# Fitting a minibinder to a PIN family toxin

A phenylalanine in a loop, just past the end of a helix, offered its aromatic ring to an approaching protein. It belonged to the target, a putative toxin component of a toxin-antitoxin system, from the PIN family. All the complexes described here were modeled, and the binding outcomes were predictions drawn from them rather than measurements.

Target sequence: MKIVLDTNVLVSAFISKQGQPAAVLDLAVTFPEIELILSQPILDEFKGVISRREVRERFGYSTKRIDQFVTTIRDASTTVEVKSDFKVIKEDPKDNFIVNTAVDGEAEFLISGDRHLRRLKRFKKVRIVSPRTMLGIIGDRFQELVISKDLE

Starting minibinder, 65 residues: MSREKEFSERMIKFFKPLAREIMEKHGMSKEELEEMFEEQFERLEDGDATERYVYEIFLVALDRL

Computed backbone of the complex, before any changes:
Amino acid sequence: MKIVLDTNVLVSAFISKQGQPAAVLDLAVTFPEIELILSQPILDEFKGVISRREVRERFGYSTKRIDQFVTTIRDASTTVEVKSDFKVIKEDPKDNFIVNTAVDGEAEFLISGDRHLRRLKRFKKVRIVSPRTMLGIIGDRFQELVISKDLE
Amino acid sequence: MSREKEFSERMIKFFKPLAREIMEKHGMSKEELEEMFEEQFERLEDGDATERYVYEIFLVALDRL
Repeated sequence: MKIVLDTNVLVSAFISKQGQPAAVLDLAVTFPEIELILSQPILDEFKGVISRREVRERFGYSTKRIDQFVTTIRDASTTVEVKSDFKVIKEDPKDNFIVNTAVDGEAEFLISGDRHLRRLKRFKKVRIVSPRTMLGIIGDRFQELVISKDLE
Repeated sequence: MSREKEFSERMIKFFKPLAREIMEKHGMSKEELEEMFEEQFERLEDGDATERYVYEIFLVALDRL
């Protein structure tokens, strides 16, 4: 299963270790059948947000933690070049690289909390779901894996 | 039943309710489900390491219910 996390889901996963975004990322890092798709634009936006002094001071993390997290997600991901130029998000056109990453990476899911993206529900072959919904889908697949042996 | 593999607390927290759902759906006790998973794990052929890993973390999660 190929997934893309939007920038805000990545930021939430970094900041809140006990949240649903962090659980999605931990599953993707841990299980090879969950392939995390990344692109340089997503990584650059993530780094830009979490490197801001006001954000670092509010949530109390070091630049060393930023570098460690970036290394972890890069090592656990497949990086794709964004070649598509679909203009799906009209309200915030600078975020179209997220959808285009998902298309060019052939992702099955785009995990987003953005209501504009989630209202689409799907773009081409990409399903747009919340972190909560993604955890449910992953959970169902793991249950099916162990139950496929027939409970008789 | 002791599992020495280290799983993160987030991973265990994710699998605990999944194990409960299986127990409820099939009317099984924790001990019955543990025994079933152990038997299925022992019958796994050499192959996809992911399936072994999923059984191992389910067993850790069951132990911590």

That phenylalanine, target F31, lay among other nonpolar target residues, including L27, F142, L145 and V146. Binder helix 1 ran from target D26 past Q143 to L151, helix 2 met target V146 and L151, and helix 3 reached from target F31 to V146. Each variant carried several binder replacements and was compared with the baseline, the best design up to that point.

## The polar edge and the C-terminal segment

With R10M/F37A/L44Y in the binder, predicted affinity fell sharply. On helix 1, R10 had formed a salt bridge with target D26 and a hydrogen bond to the target K17 backbone. On helix 2, F37 had rested on target V146, while L44 only grazed target K149. The variant could not be placed reliably, leaving no new contacts to explain the loss, and the starting design remained the baseline.

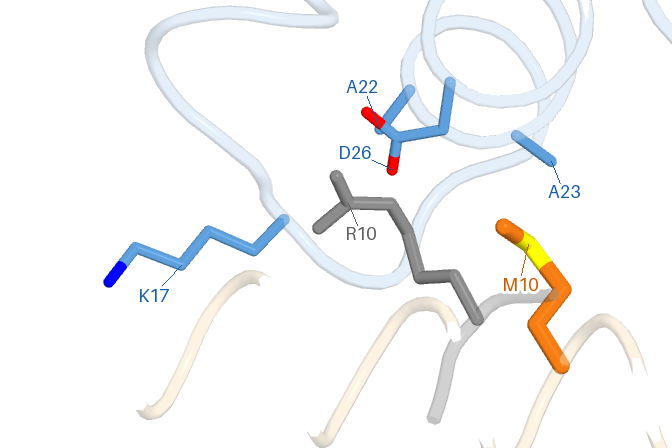
R10M beside target K17, A22, A23 and D26, with the old side chain in gray, the new one in orange and target residues in blue. The close-ups each come from a single predicted structure, whose polar contacts are dashed; the description keeps to bonds found in a majority of the models.

Applied to the baseline, M36Y/F37L/E51K strongly favored predicted binding. On helix 2, M36 had touched target L151; tyrosine kept that contact, reached target I147 and hydrogen-bonded to the target S148 backbone. L37 still met target V146, and K51 on helix 3 retained target L145 but gave up a salt bridge to target K149. Binder Y55 also gained a hydrogen bond to the target V146 backbone. A ring bearing a hydroxyl plausibly suited a loop with both nonpolar side chains and accessible backbone, although no replacement was tested alone. All three were carried forward.

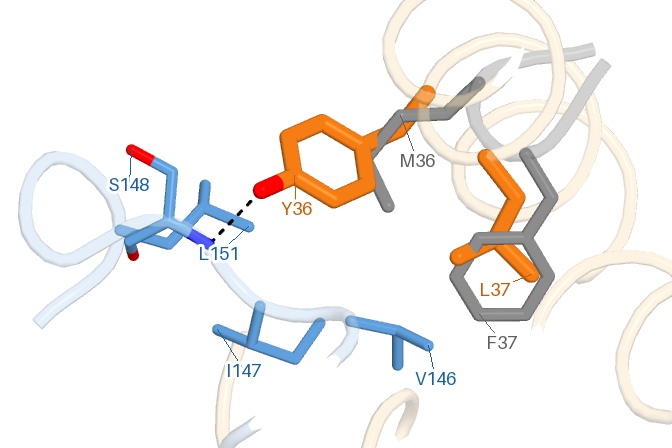
M36Y and F37L with target V146, I147, S148 and L151.

R10N/E21Y was much weaker than this new baseline in predicted binding. N10 kept the hydrogen bond to the target K17 backbone but exchanged the salt bridge to target D26 for a hydrogen bond. Farther along helix 1, Y21 lay against target Q143 where glutamate had hydrogen-bonded to it. Any relief from removing a negative charge near target D140 was apparently outweighed, and the variant was discarded.

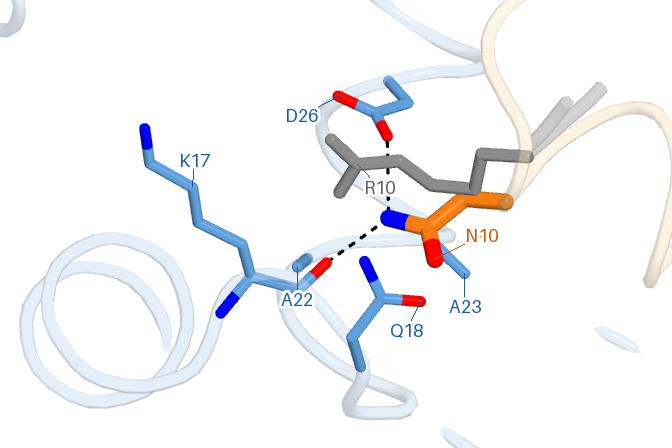
R10N among target K17, Q18, A22, A23 and D26.

When the binder carried M28K/L37Q, its computed affinity dropped steeply. In a binder loop, K28 made fuller contact with target L151 than methionine had, but Q37 scarcely reached target V146, and binder F58 lost target F142 and Q143. A polar amide was probably a poor substitute for leucine against a valine. Neither replacement was kept.

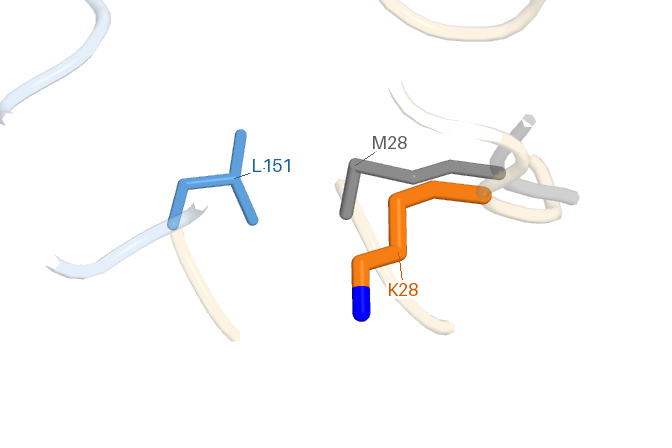
M28K next to target L151.

Introducing R10V/E21M/F58W strongly disfavored predicted binding. It removed the polar groups that had engaged target K17, D26 and Q143, and enlarged the helix 3 ring seated on target F142, Q143 and V146. Tryptophan may have fitted that seat poorly, but no dependable complex emerged to show it. The baseline stood.

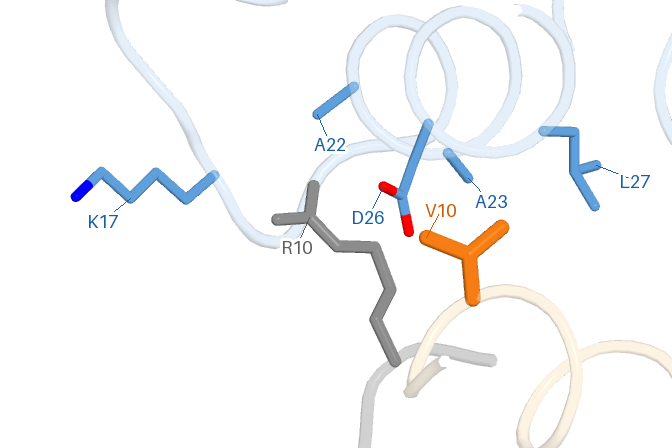
R10V, laid onto the earlier design's pose, near target K17, A22, A23, D26 and L27.

Against the baseline, K5R/H26Y/Y55V was predicted to be about equivalent. Binder loop position 5 made no lasting contact in either form. Y26, on helix 1, added target I147 to the existing L151 contact, while V55 still touched target V146 but lost tyrosine's hydrogen bond to its backbone. The gain and loss may have canceled, or both may have mattered little. The variant was not adopted.

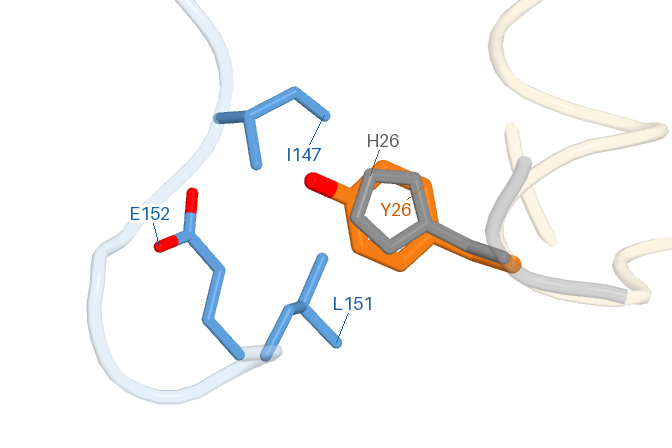
H26Y with target I147, L151 and E152.

With H26S/Y36F/Y55V, expected affinity fell a long way. S26 still met target L151. F36 lay on target D150 and L151, without the I147 contact or the S148 hydrogen bond, and V55 only brushed target V146. Since Y55V had just been tolerated in other company, suspicion fell more on binder positions 26 and 36, particularly the missing hydroxyl. The baseline was retained.

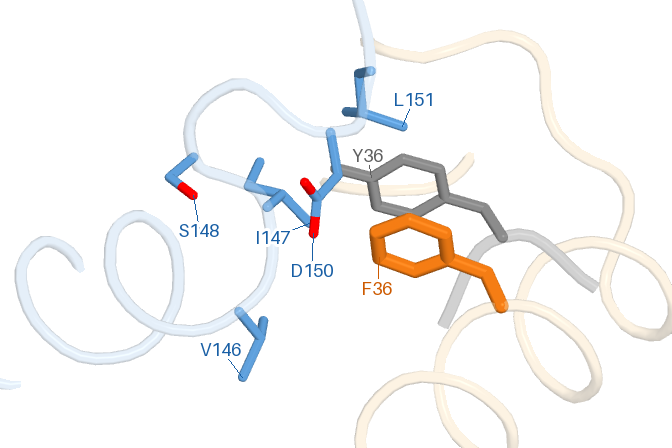
Y36F beside target V146, I147, S148, D150 and L151.

## Helix 1 and its neighbors across the central patch

Applied to the baseline, R10M/A49E/T50S favored predicted binding. M10 gave up arginine's salt bridge and hydrogen bond and lay against target A23 and D26. On helix 3, S50 kept threonine's contact with target E33, hydrogen-bonded to it and reached target P32; position 49 had no lasting contact before or after. Binder F7 also settled onto target T30 and F31. These gains plausibly outweighed the lost salt bridge, and suggested that F37A or L44Y lay behind the first variant's decline. All three replacements were carried forward.

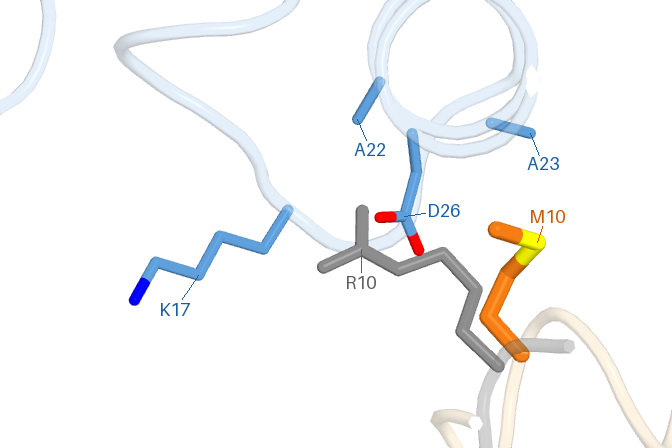
R10M with target K17, A22, A23 and D26.

F7Y/L18I/Y36F was far weaker than the baseline in modeled binding. The binder shifted, and Y7, in a loop, left target T30 and F31. On helix 1, L18 had covered target G139 and Q143, with a backbone hydrogen bond to the latter; I18 met target F142 instead. F36 again lacked the bond to target S148, consistent with a useful hydroxyl, though the movement obscured individual effects. Nothing was kept.

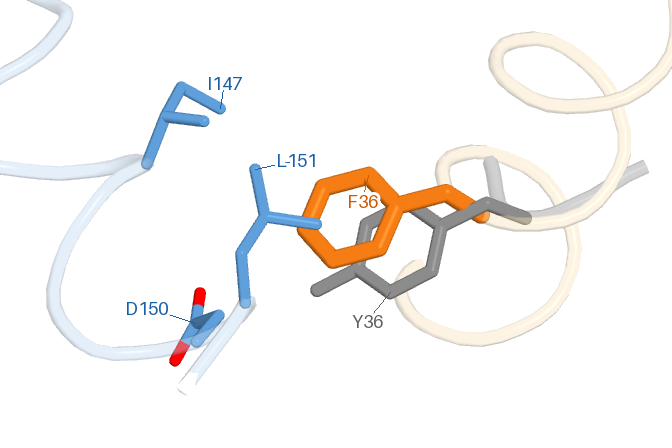
Y36F, with the old binder laid onto the new pose, beside target I147, D150 and L151.

When the binder carried Y36W/K51R/F58V, predicted affinity fell sharply. Y36 had engaged target I147, S148 and L151, K51 had touched target L145, and F58 had covered target F142, Q143 and V146. Valine may have been too small to replace that ring, but the complex was too uncertain to tell. The baseline was unchanged.

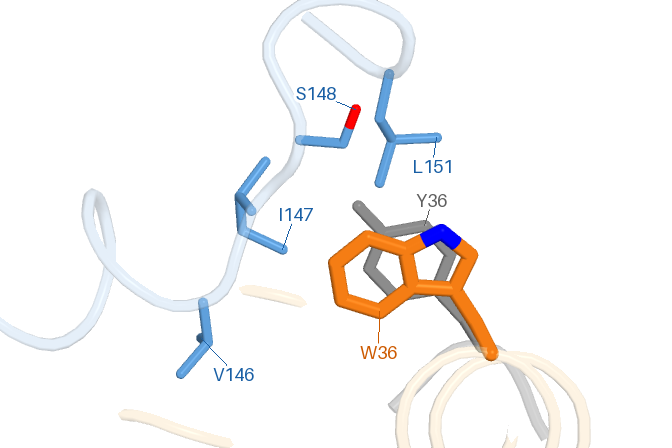
Y36W, laid onto the earlier design's pose, near target V146, I147, S148 and L151.

Introducing F7V/F14L/Y55H disfavored computed binding. On helix 1, F14 had spanned target L27, L135 and G139, whereas leucine reached only target A23 and L27. V7 lost target T30 and F31, and H55 stayed on target V146. The smaller side chains at 7 and 14 probably lacked phenylalanine's reach, and the variant was set aside.

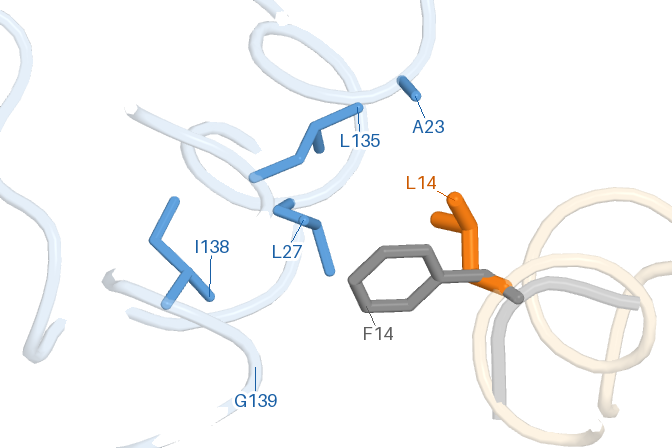
F14L among target A23, L27, L135, I138 and G139.

Compared with the baseline, F15H/L18K/F58T was predicted to bind much more weakly. Binder F15 had rested on target L27, F31 and F142, while binder L18 and F58 together covered target G139, F142, Q143 and V146. No reliable placement was found. Burying polar or charged groups on this largely nonpolar surface would probably have cost them their water with little in return. The variant was discarded.

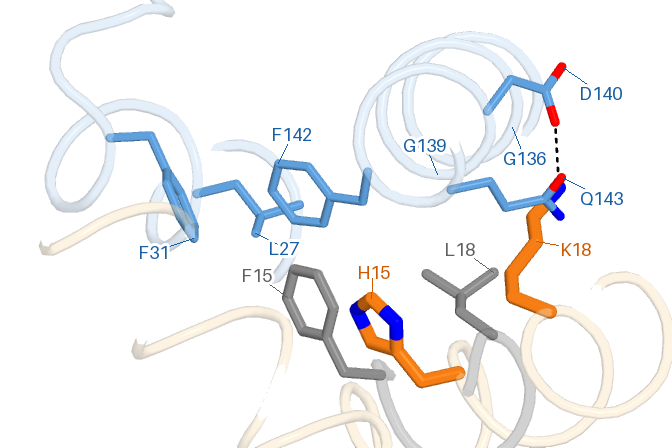
L18K and F15H with target L27, F31, G139, F142 and Q143.

With Y36A/Q40F, expected affinity dropped steeply. Alanine lost tyrosine's hold on the target loop and only grazed target V146 and L151. Also on helix 2, F40 lay on target L145 and V146, where glutamine had made little contact. The binder shifted, however, and its F7 left target T30 and F31. The new ring apparently could not make up for the old one, so the baseline stood.

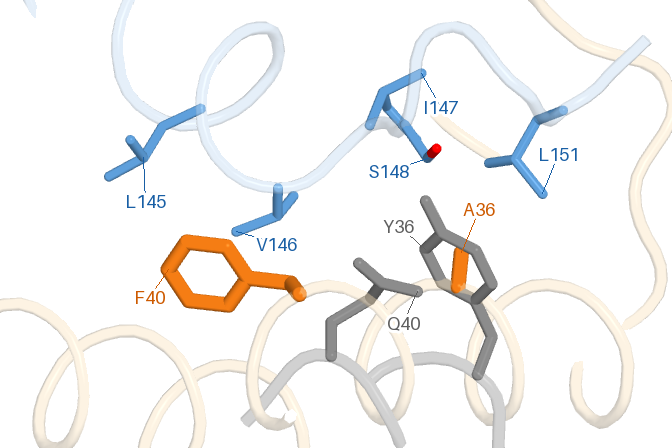
Y36A and Q40F beside target L145, V146, I147, S148 and L151.

Applied to the baseline, F15M/E21Y strongly disfavored predicted binding. It removed the ring lying on target L27, F31 and F142 and the glutamate bonded to target Q143. Flexible methionine may have matched the target's aromatic rings less well, but there was no trustworthy complex to inspect, and E21Y had accompanied a large loss before. Neither was kept.

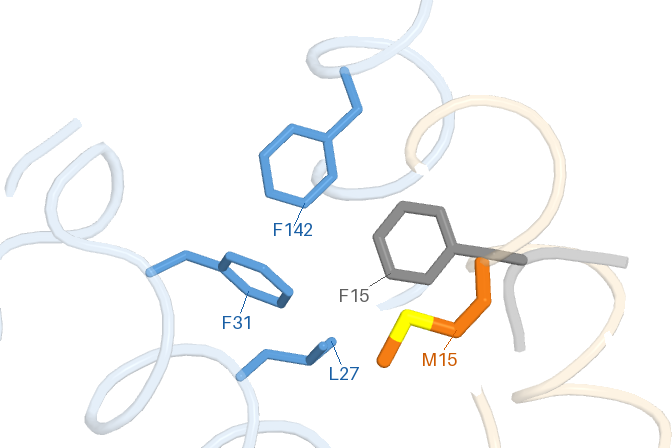
F15M with target L27, F31 and F142.

## Helix 3 and the surface around target F31

S50I/Y55H was weaker than the baseline in computed binding. I50 touched target E33 but lost serine's hydrogen bond to it and the contact with target P32. H55 remained on target V146, while binder F7 lost target T30 and F31. A small hydroxyl side chain plausibly suited this acidic edge better, although Y55H had now appeared in two declines. The baseline was retained.

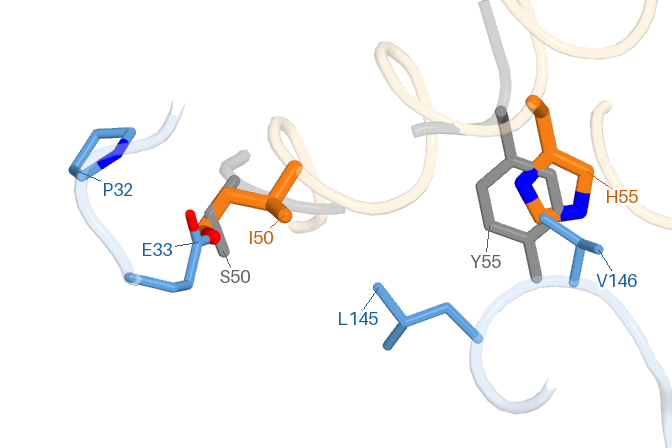
S50I and Y55H near target P32, E33, L145 and V146.

When the binder carried M11F/L18I/I22F, all on helix 1, predicted affinity fell a long way. F11 added target L27 to methionine's contacts with target D26, T30 and F31, and F22 added target V146 and L151 to isoleucine's with target Q143 and I147. Yet I18 lost the backbone hydrogen bond to target Q143, and binder F7 again disengaged. Bulkier rings or the beta-branch at 18 may have disturbed the seating of the helix. The variant was dropped.

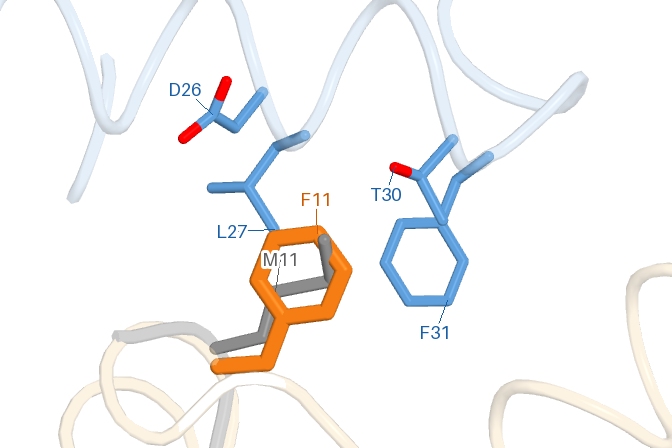
M11F among target D26, L27, T30 and F31.

Introducing M11I/I57A favored modeled binding. I11 touched the same target D26, T30 and F31 as methionine, and A57, on helix 3, still met target F31. Binder M10 exchanged target D26 for Q18 and A22, and binder F14 regained target I138. More compact side chains may have fitted better around target F31, but the contacts gave no clear explanation. Both replacements were carried forward.

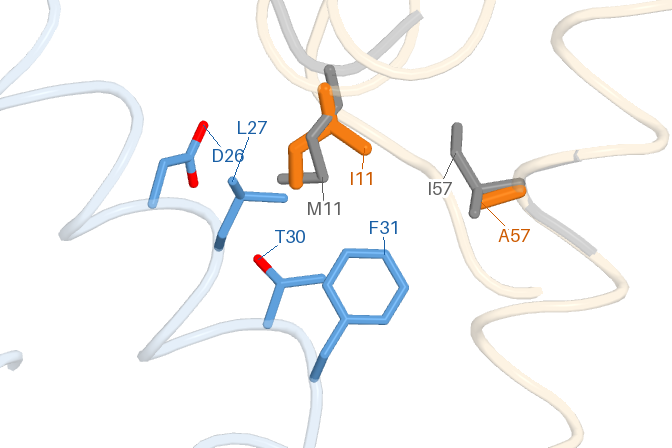
M11I and I57A with target D26, L27, T30 and F31.

Against this baseline, A19V/Y53V/Y55V was about equivalent in predicted binding. Position 19 on helix 1 made no lasting contact either way. On helix 3, V53 kept target F31 and P32, and V55 kept target V146 while losing L145. Neither tyrosine ring appeared essential, but the variant was not adopted.

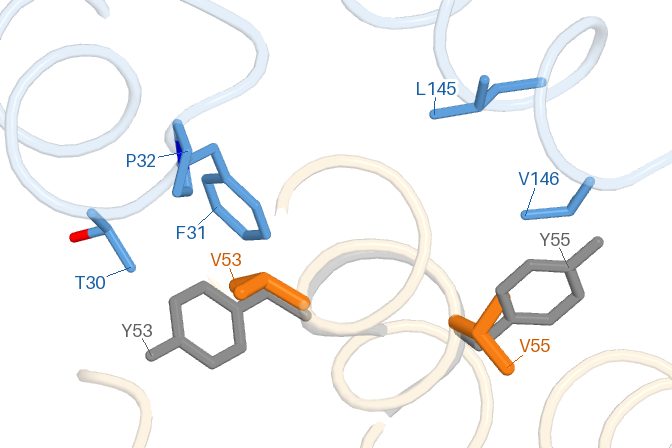
Y53V and Y55V beside target T30, F31, P32, L145 and V146.

With L18F/Y53R/F58K, expected affinity fell sharply. The replacements enlarged the side chain over target G139 and Q143 and put positive charges where rings had met target F31, P32, F142 and V146. Crowding or buried charge could have been responsible, though the binder could not be placed well enough to say. The baseline stood.

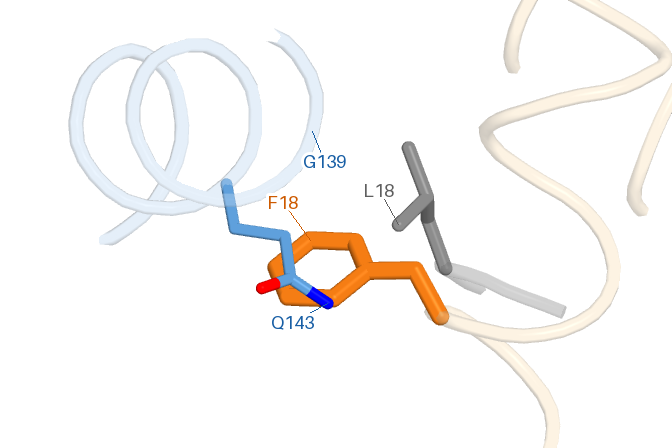
L18F, laid onto the earlier design's pose, near target G139 and Q143.

## The whole interface

The best design carried R10M/M11I/M36Y/F37L/A49E/T50S/E51K/I57A and was predicted to bind far better than the starting one, with a confidently modeled interface.

Final minibinder: MSREKEFSEMIIKFFKPLAREIMEKHGMSKEELEEYLEEQFERLEDGDESKRYVYEAFLVALDRL

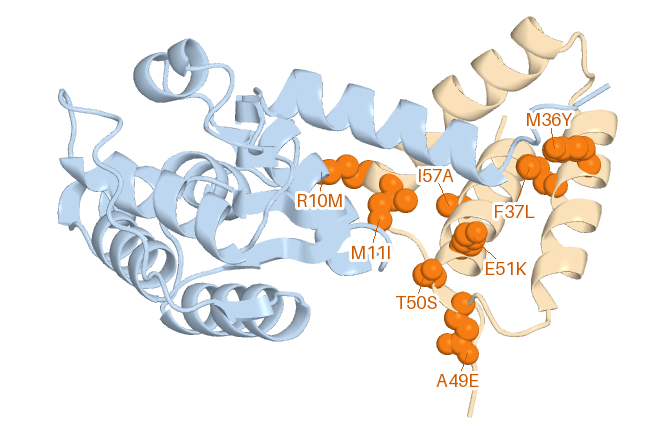
The final complex, with the target in pale blue, the binder in pale orange and the side chains that differ from the start as orange spheres.

The predictions favored a nonpolar binder face over target L27, F31, G139, F142 and V146. Binder F14, F15, L18 and F58 appeared to carry it, supported by F7, I22, V54 and L37, with I11 and A57 beside target F31. Every variant that altered binder position 14, 15, 18 or 58 fared worse, although none was changed alone.

At the edges, the predictions favored side chains that combined close contact with hydrogen bonding: binder Y36 against target I147, S148 and L151, and binder S50 beside target P32 and E33. They also favored keeping binder E21 bonded to target Q143. The salt bridges to target D26 and K149 were dispensable alongside other replacements, and binder positions 53 and 55 tolerated valine. The changes to avoid, by these predictions, were polar or charged groups on the central patch, shrinking or enlarging its well-fitted binder side chains, and giving up the tyrosine at binder position 36.